# Substitutions in a nanobody against UbiE

The target was ubiquinone/menaquinone biosynthesis C-methyltransferase UbiE from the PVC group.

Target sequence: MTPLPHPDPRTPFFDSIADAWDGWHDLPALEAKLAELFERFGVQPDEHVVDVGCGTGNLTLALLARLGSRGRVTALDISPSMLARAALKTTDTRVSWHEASADRLPLPDATCDRILCFSAWPHFDRPDNVVVEFNRALRPGGFAHILHLIAKEKVNRIHGAAHPSVHADRLPPVGEVAALFSANGFRVIETEDNASRYLLSARKEPAT

Starting nanobody, numbered sequentially along the chain: EVQLVESGGGLVQAGGSLRLSCVASGITGGLGAVAWYRQPPGNERDWVATIVLKNTWYADSVKGRFTVSRDNAKNTLYLQMNSLEPEDTATYYCWDMFRDIWGQGTLVTVSS

Modelled complex:
């Protein structure tokens, strides 16, 4: 794994909350909602899925429950403490854990089938670089999803009350993210931006 | 049913102190991530202070004057407000960040 070129100022904050993170969530309800979304997204058992900003690994665990024996998860986060917590939850050899930034995925060109960014998008300083990197790592016809299971207004309020390092980390209207994906080789297939959730689904355009 | 109830507001002279309480009921496992907000008359709610586990942080306007703390045995969050200024006049609310539950508020009036 390539080390980050510069320390991310958010890492000390995420490290400080890693131990308690899961206790703030209804994990069985979260797993059920994610399983429903994986069905809606059409996640197949043999996919190679990337979990960007994996945190304590709750999305990764839900993916592993759906994927078959040939499926794989590449999970990454900037927080070593979050990754340590995630890795303690499973010994499944289909997952690999990486301390990495979203704008430099630990994958060759055109390797993965799907990228999921669950509850991480507002923390990217250069979201344009992140979308370019998603396009690079996805196979042609692969999918990317940006997902939050609460309203954008609540995400932004939580960040505004959190550690100062994340005060500027705001989730924009979904149309802005959709425009960014469309400008960078994706066709946006679905958006939601409402009181219940925030969702963008996009497909990498096939190569010609 | 989870509820948050603030208390301890009142009238105080500039330079004085107050301690606000936020008592949680109907919570299993205690208060985890809680913030204080305030709403000055005719204005939006502004963030004041947050406590998550042992970590605390404060808005610049209150840093050094306000201290947030908690008593897990009582499911109670405290805001100690010192060196109060007229600009601190507001209704103060506690907010359970991840449950998204607000208290009803308690009014603090700081007279000059």
């Amino acid at each position: 794994m390539t080390p980050l070129p510069h320390p991310d100022p958010r890492t000390p904050f995420f490290d400080s909350i890693a131990d308690a993170w899961d206790g703030w969530h209804d994990l069985p309800a979260l797993e059920a909602k994610l399983a429903e979304l994986f069905e809606r997204f059409g996640v197949q058992p043999d996919e190679h899925v990337v979990d960007v900003g994996c945190g304590t690994g709750n999305l990764t665990l839900a993916l592993l429950a759906r994927l078959g024996s040939r499926g794989r998860v590449t999970a990454l986060d900037i927080s070593p403490s979050m990754l340590a917590r995630a890795a303690l939850k499973t010994t499944d050899t289909r997952v690999s854990w990486h301390e990495a930034s979203a704008d430099r995925l630990p994958l060759p060109d055109a390797t993965c089938d799907r990228i999921l960014c669950f509850s991480a998008w507002p923390h990217f300083d250069r979201p344009d670089n992140v979308v370019v990197e998603f396009n690079r790592a996805l196979r042609p016809g692969g999918f990317a999803h940006i997902l939050h299971l609460i309203a954008k207004e609540k995400v932004n309020r939580i960040h505004g009350a959190a550690h100062p390092s994340v005060h500027a980390d705001r989730l924009p209207p979904v149309g802005e993210v959709a425009a960014l994906f469309s400008a960078n080789g994706f066709r946006v297939i679905e958006t939601e931006d409402n009181a219940s959730r925030y969702l963008l689904s996009a497909r990498k355009e096939p190569a010609t | 049913e989870v509820q948050l109830v603030e208390s301890g507001g009142g009238l105080v002279q500039a330079g004085g102190s107050l301690r606000l309480s936020c008592v949680a009921s109907g919570i299993t496992g205690g208060l985890g991530a809680v913030a204080w907000y305030r709403q000055p008359p005719g204005n939006e709610r502004d963030w004041v202070a947050t406590i998550v586990l042992k970590n605390t942080w404060y808005a610049d306007s209150v840093k050094g004057r306000f201290t947030v703390s908690r008593d897990n045995a009582k499911n109670t969050l405290y805001l100690q407000m010192n060196s109060l200024e007229p600009e601190d006049t507001a209704t103060y609310y506690c907010w359970d960040m991840f449950r998204d539950i607000w208290g009803q508020g308690t009014l603090v009036t700081v007279s000059s």

All structures and binding outcomes here are computer predictions, not measurements.

## CDR1 and CDR2 around target W24

The first variant, G32D in CDR1, was predicted to bind better than the starting design. Glycine had only grazed target W24, whereas aspartate packed against it and formed a hydrogen bond, a pairing that suits tryptophan's ring NH. Binder L53 also reached target I17, and binder M97 reached target A162. This variant became the template, the best design so far and the base for further substitutions.

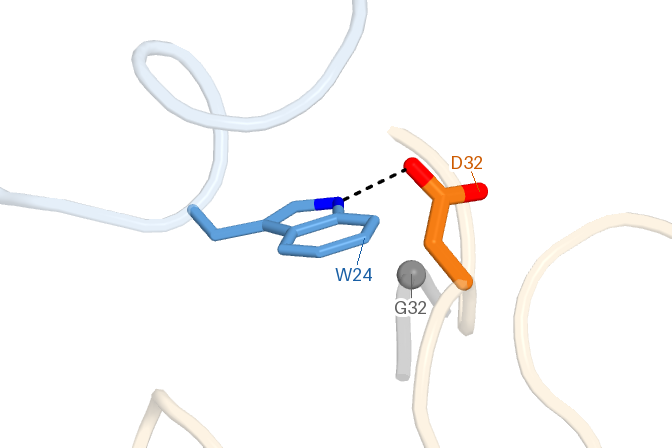
G32D beside target W24, with the old side chain in gray, the new one in orange and target residues in blue. The close-ups each come from a single predicted structure, whose polar contacts are dashed; the description keeps to bonds found in a majority of the models.

D32W in CDR1 with T50Y in CDR2 scored far below the template, and the complex could not be modelled reliably. D32 had been hydrogen-bonded to target W24, and T50 to the backbone of target A161. Large rings may have disrupted either site, but the pair left the blame unassigned.

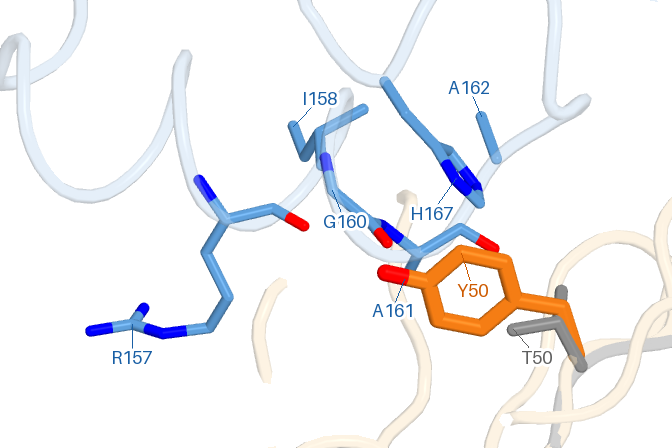
T50Y laid onto the earlier design's pose, near target I158, G160, A161 and A162.

With V52L and W57Y, both in CDR2, predicted binding was stronger. Valine had touched only target W24, while the longer leucine also reached F13 and I17, a hydrophobic patch suited to an aliphatic side chain. Tyrosine gave up tryptophan's contact with target F13 but stayed against the loop residues A162, H163 and P164. Binder M97 lost target A162. Both substitutions entered the template, their separate contributions unresolved.

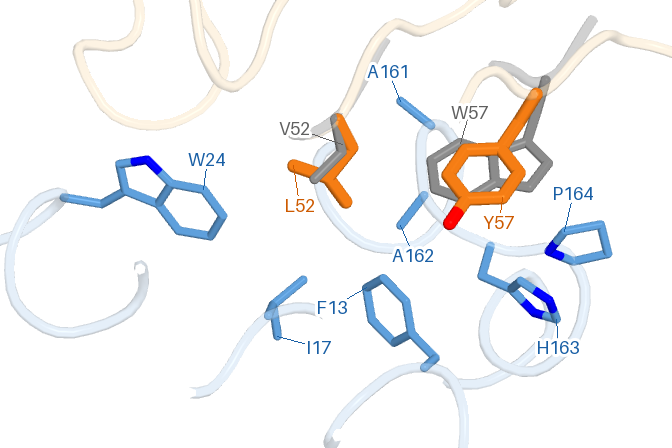
V52L and W57Y with target F13, I17, W24 and the A161–P164 stretch.

## CDR2 and CDR3 along the target's helices and loop

Combining L52F in CDR2 with D100N in CDR3 was predicted to be highly damaging, and no dependable binding mode emerged. L52 had rested on target F13, I17 and W24, and D100 on target K154. Either extra bulk in the hydrophobic patch or lost negative charge beside a lysine could have been responsible.

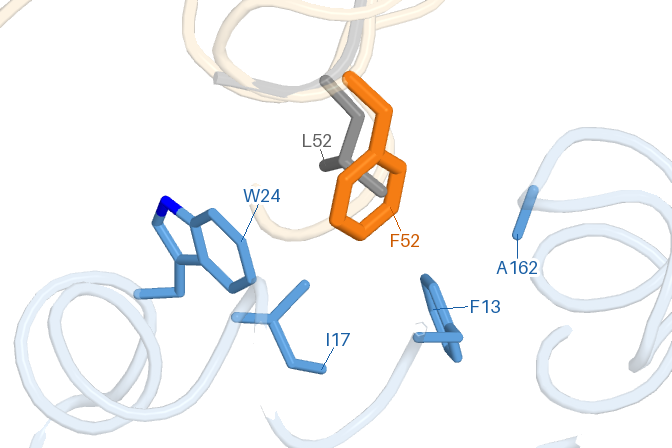
L52F with target F13, I17, W24 and A162.

The CDR2 pair T50G and L52A was predicted to bind far worse. The nanobody's placement was uncertain, but shortening both side chains would remove T50's hydrogen bond to target A161 and much of L52's hydrophobic packing. Either loss might have sufficed.

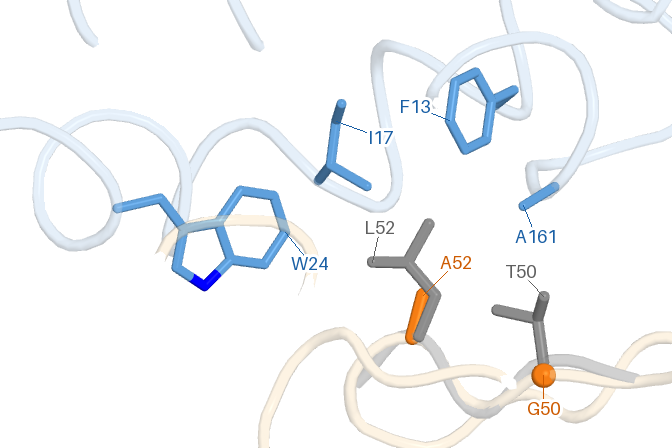
T50G and L52A laid onto the earlier design's pose, with target F13, I17, W24 and A161.

Y57T with D100Q scored about level with the template and was not adopted. Threonine kept only P164 of the target loop, giving up A162 and H163, while binder M97 regained target A162. Glutamine lay against target K154 as aspartate had. Neither the ring at 57 nor the charge at 100 seemed essential, although opposing effects could have cancelled.

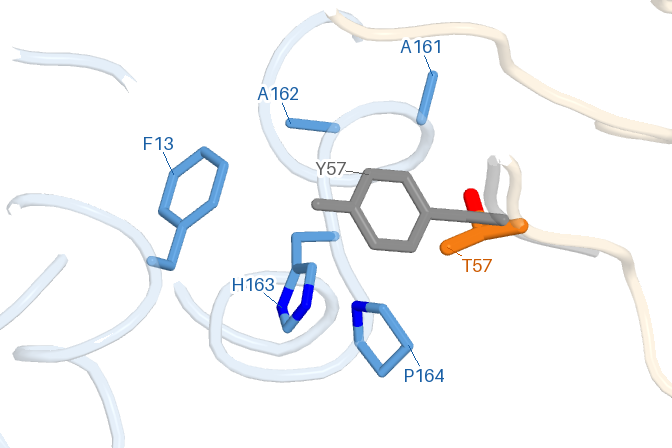
Y57T beside target F13 and the A161–P164 stretch.

T50I alone made predicted binding much weaker, leaving no trustworthy model of the complex. Isoleucine branches like threonine but is larger and has no hydroxyl to bond with the backbone of target A161. Every replacement tried here had removed that closely held hydroxyl, suggesting that the site needed a small polar side chain.

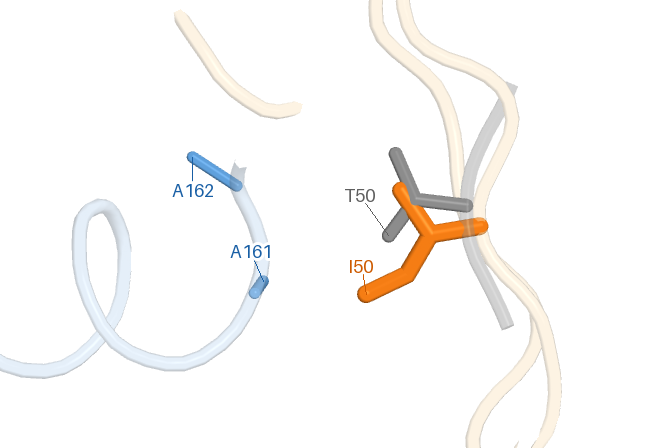
T50I next to target A161 and A162.

In CDR3, M97I scored far below the template. Both side chains packed against target I158, so the contacts did not explain the drop. Flexible, unbranched methionine may have fitted a space that isoleucine, branched near the backbone, could not.

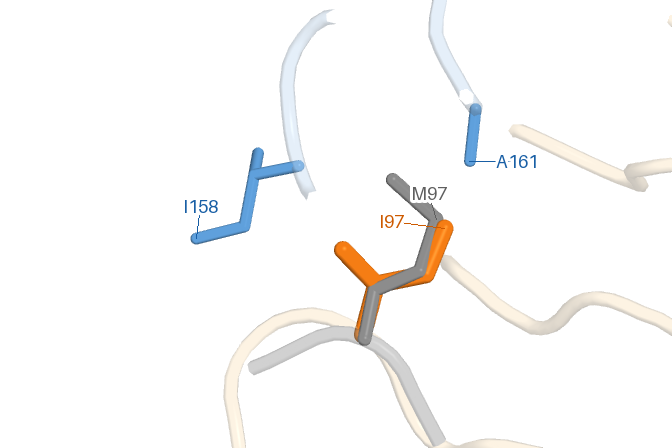
M97I with target I158 and A161.

## CDR2 at the hydrophobic patch and the A162–P164 loop

L52G was predicted to bind much worse, and its orientation on the target was unresolved. Glycine offers no side chain to cover target F13, I17 and W24, so it probably left a gap and may also have loosened CDR2.

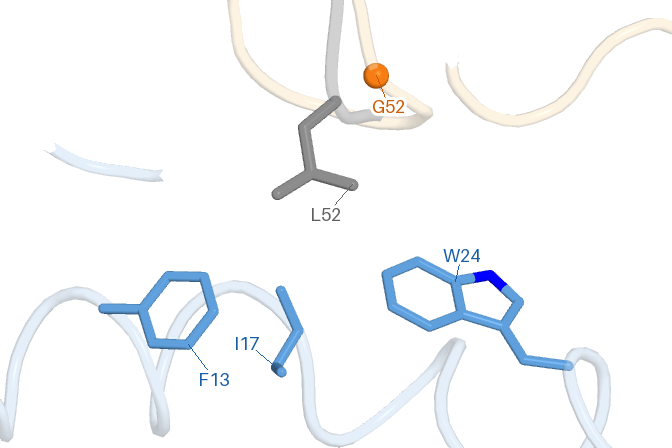
L52G facing target F13, I17 and W24.

On its own, L52F was predicted to be severely damaging. Phenylalanine touched the same target residues as leucine, F13, I17 and W24, but binder A33 lost target W24 and binder F98 lost target W21. The rigid ring may have pushed neighbouring parts of the interface apart. This substitution could therefore have accounted for the earlier result with D100N.

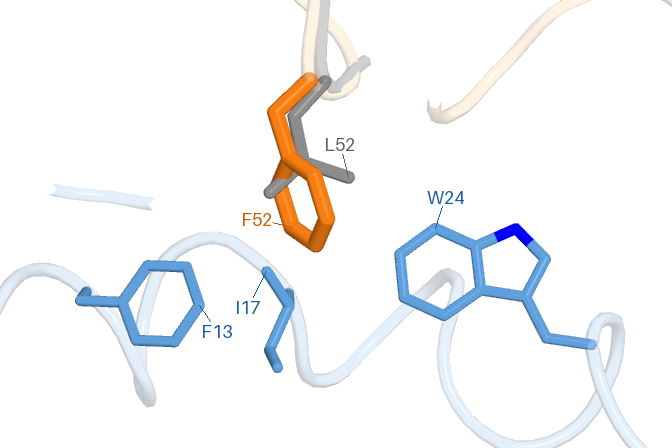
L52F against target F13, I17 and W24.

The reversion Y57W weakened predicted binding. Tryptophan covered target A162, H163 and P164 just as tyrosine had, yet binder L52 lost target I17 and binder A33 lost target W24. The larger ring apparently disturbed packing nearby. With leucine at 52, tyrosine was thus preferred, which suggested that W57Y had contributed to the earlier gain.

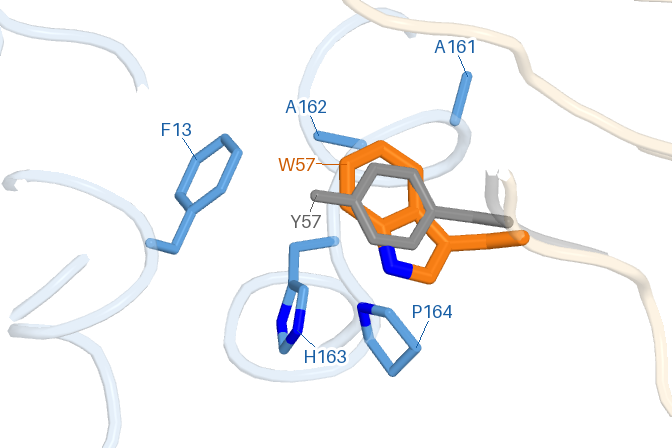
Y57W alongside target F13, A162, H163 and P164.

L52R fell far below the template in score and yielded no credible arrangement of the two proteins. Arginine would bring a long, charged side chain into leucine's place among target F13, I17 and W24, none of which could offset the charge.

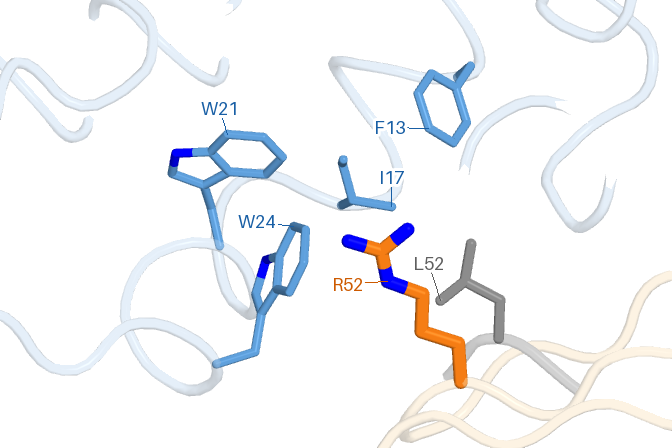
L52R among target F13, I17, W21 and W24.

Y57F was predicted to be tolerated, with essentially no change, and the template kept its tyrosine. Phenylalanine preserved the packing on target A162, H163 and P164, implying that the tyrosine hydroxyl added little.

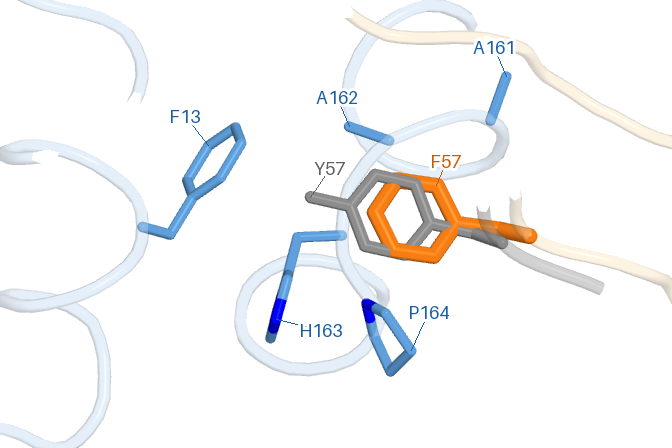
Y57F alongside target F13, A162, H163 and P164.

## CDR2 and CDR3 on the two helical stretches

For L53F in CDR2, predicted binding was weaker. Phenylalanine kept leucine's contacts with target I17, A20 and W24 and added W21. Binder N55 gained a hydrogen bond to target S16, and binder Y57 traded target P164 for F13. However, binder D32 stopped packing on target W24, and binder F98 lost target W21. The new ring may have gained its contact at the expense of more useful ones.

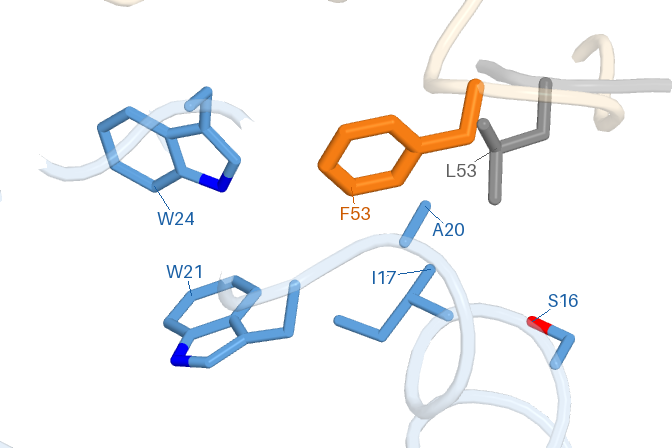
L53F with target S16, I17, A20, W21 and W24.

W95K in CDR3 was predicted to bind far worse, with no reliable docking position. Tryptophan had spread across target R157 and I158. Lysine would remove that broad surface and put a positive charge beside the arginine, both plausible penalties.

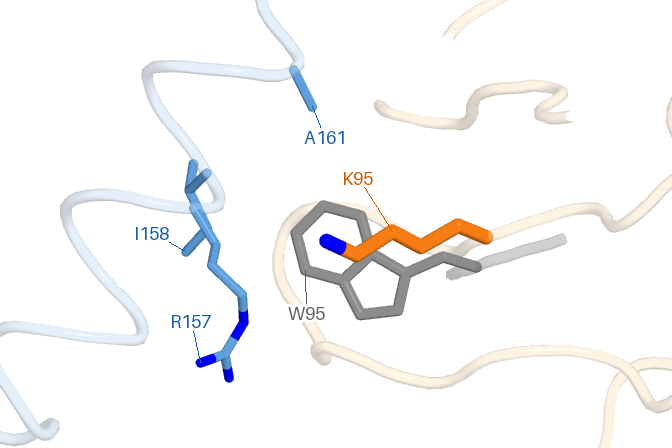
W95K near target R157, I158 and A161.

L53V left predicted binding about the same and was not carried forward. The shorter valine lost target A20 but held I17 and W24, so leucine's contact with A20 seemed dispensable.

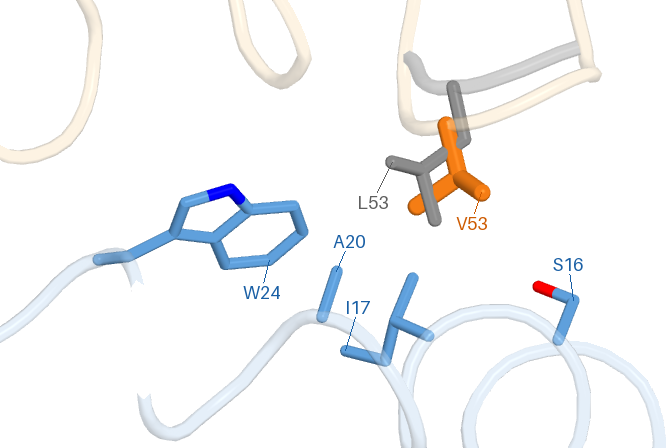
L53V with target S16, I17, A20 and W24.

L53Y was predicted to be advantageous and became the template. Tyrosine kept target A20 and W24 but exchanged I17 for D19. Binder F98 regained a backbone hydrogen bond to target K154 that had been present at the start. Binder N55 bonded to target S16 and binder Y57 lost target P164, but both changes had also accompanied L53F and could not alone explain the gain. The hydroxyl may have favored a ring position toward polar D19, sparing the packing around target W21 and W24.

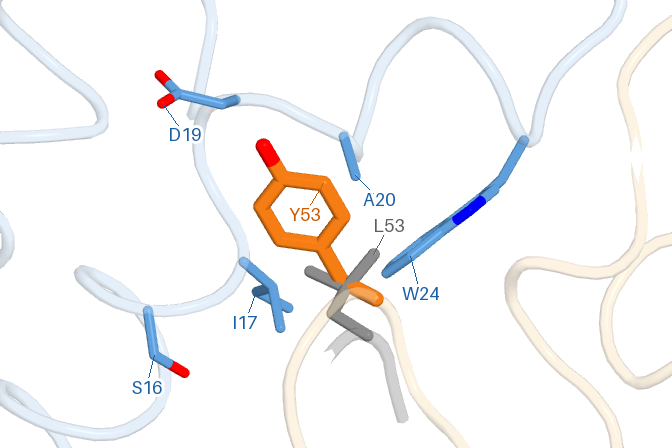
L53Y with target S16, I17, D19, A20 and W24.

## The interface as a whole

The best design carried G32D, V52L, L53Y and W57Y. It was predicted to bind far better than the starting nanobody, and its interface was modelled with confidence.

Final sequence: EVQLVESGGGLVQAGGSLRLSCVASGITGGLDAVAWYRQPPGNERDWVATILYKNTYYADSVKGRFTVSRDNAKNTLYLQMNSLEPEDTATYYCWDMFRDIWGQGTLVTVSS

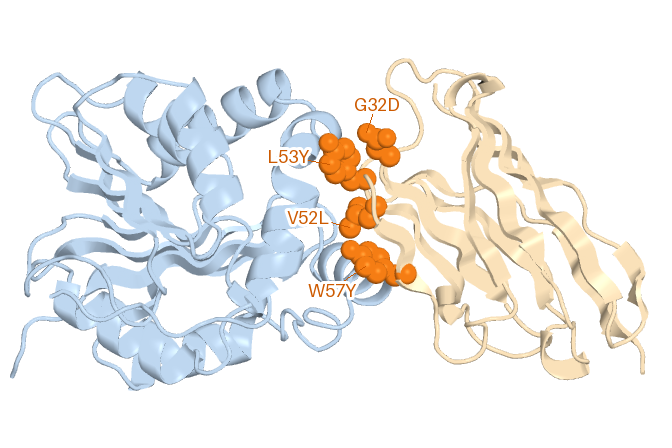
The final complex, with the target in pale blue, the binder in pale orange and the side chains that differ from the start as orange spheres.

The predictions favored a binder that surrounded target W24, here with D32, A33, L52, Y53 and F98. Aspartate was preferred to glycine at 32, although the final model showed it packing without its earlier hydrogen bond. Position 52 called for a medium-sized aliphatic side chain, with leucine covering target F13, I17 and W24. Tyrosine did best at 53, reaching toward target D19, while binder N55 bonded to target S16.

Around target A161, the models favored threonine at 50 for its hydrogen bond to the target backbone, with framework W47 packed nearby. Position 57 accepted tyrosine or phenylalanine against the target loop. On the target helix bearing R157 and I158, tryptophan at 95 and methionine at 97 were preferred to the replacements tried. Binder D100 formed a salt bridge with target R157 in the starting and final models, though glutamine was tolerated alongside Y57T.

The predictions argued against glycine, phenylalanine or arginine at 52, replacing T50, phenylalanine at 53, tryptophan at 57, lysine at 95 and isoleucine at 97. Overall, they favored side chains that fitted their own site while leaving their neighbours' packing intact.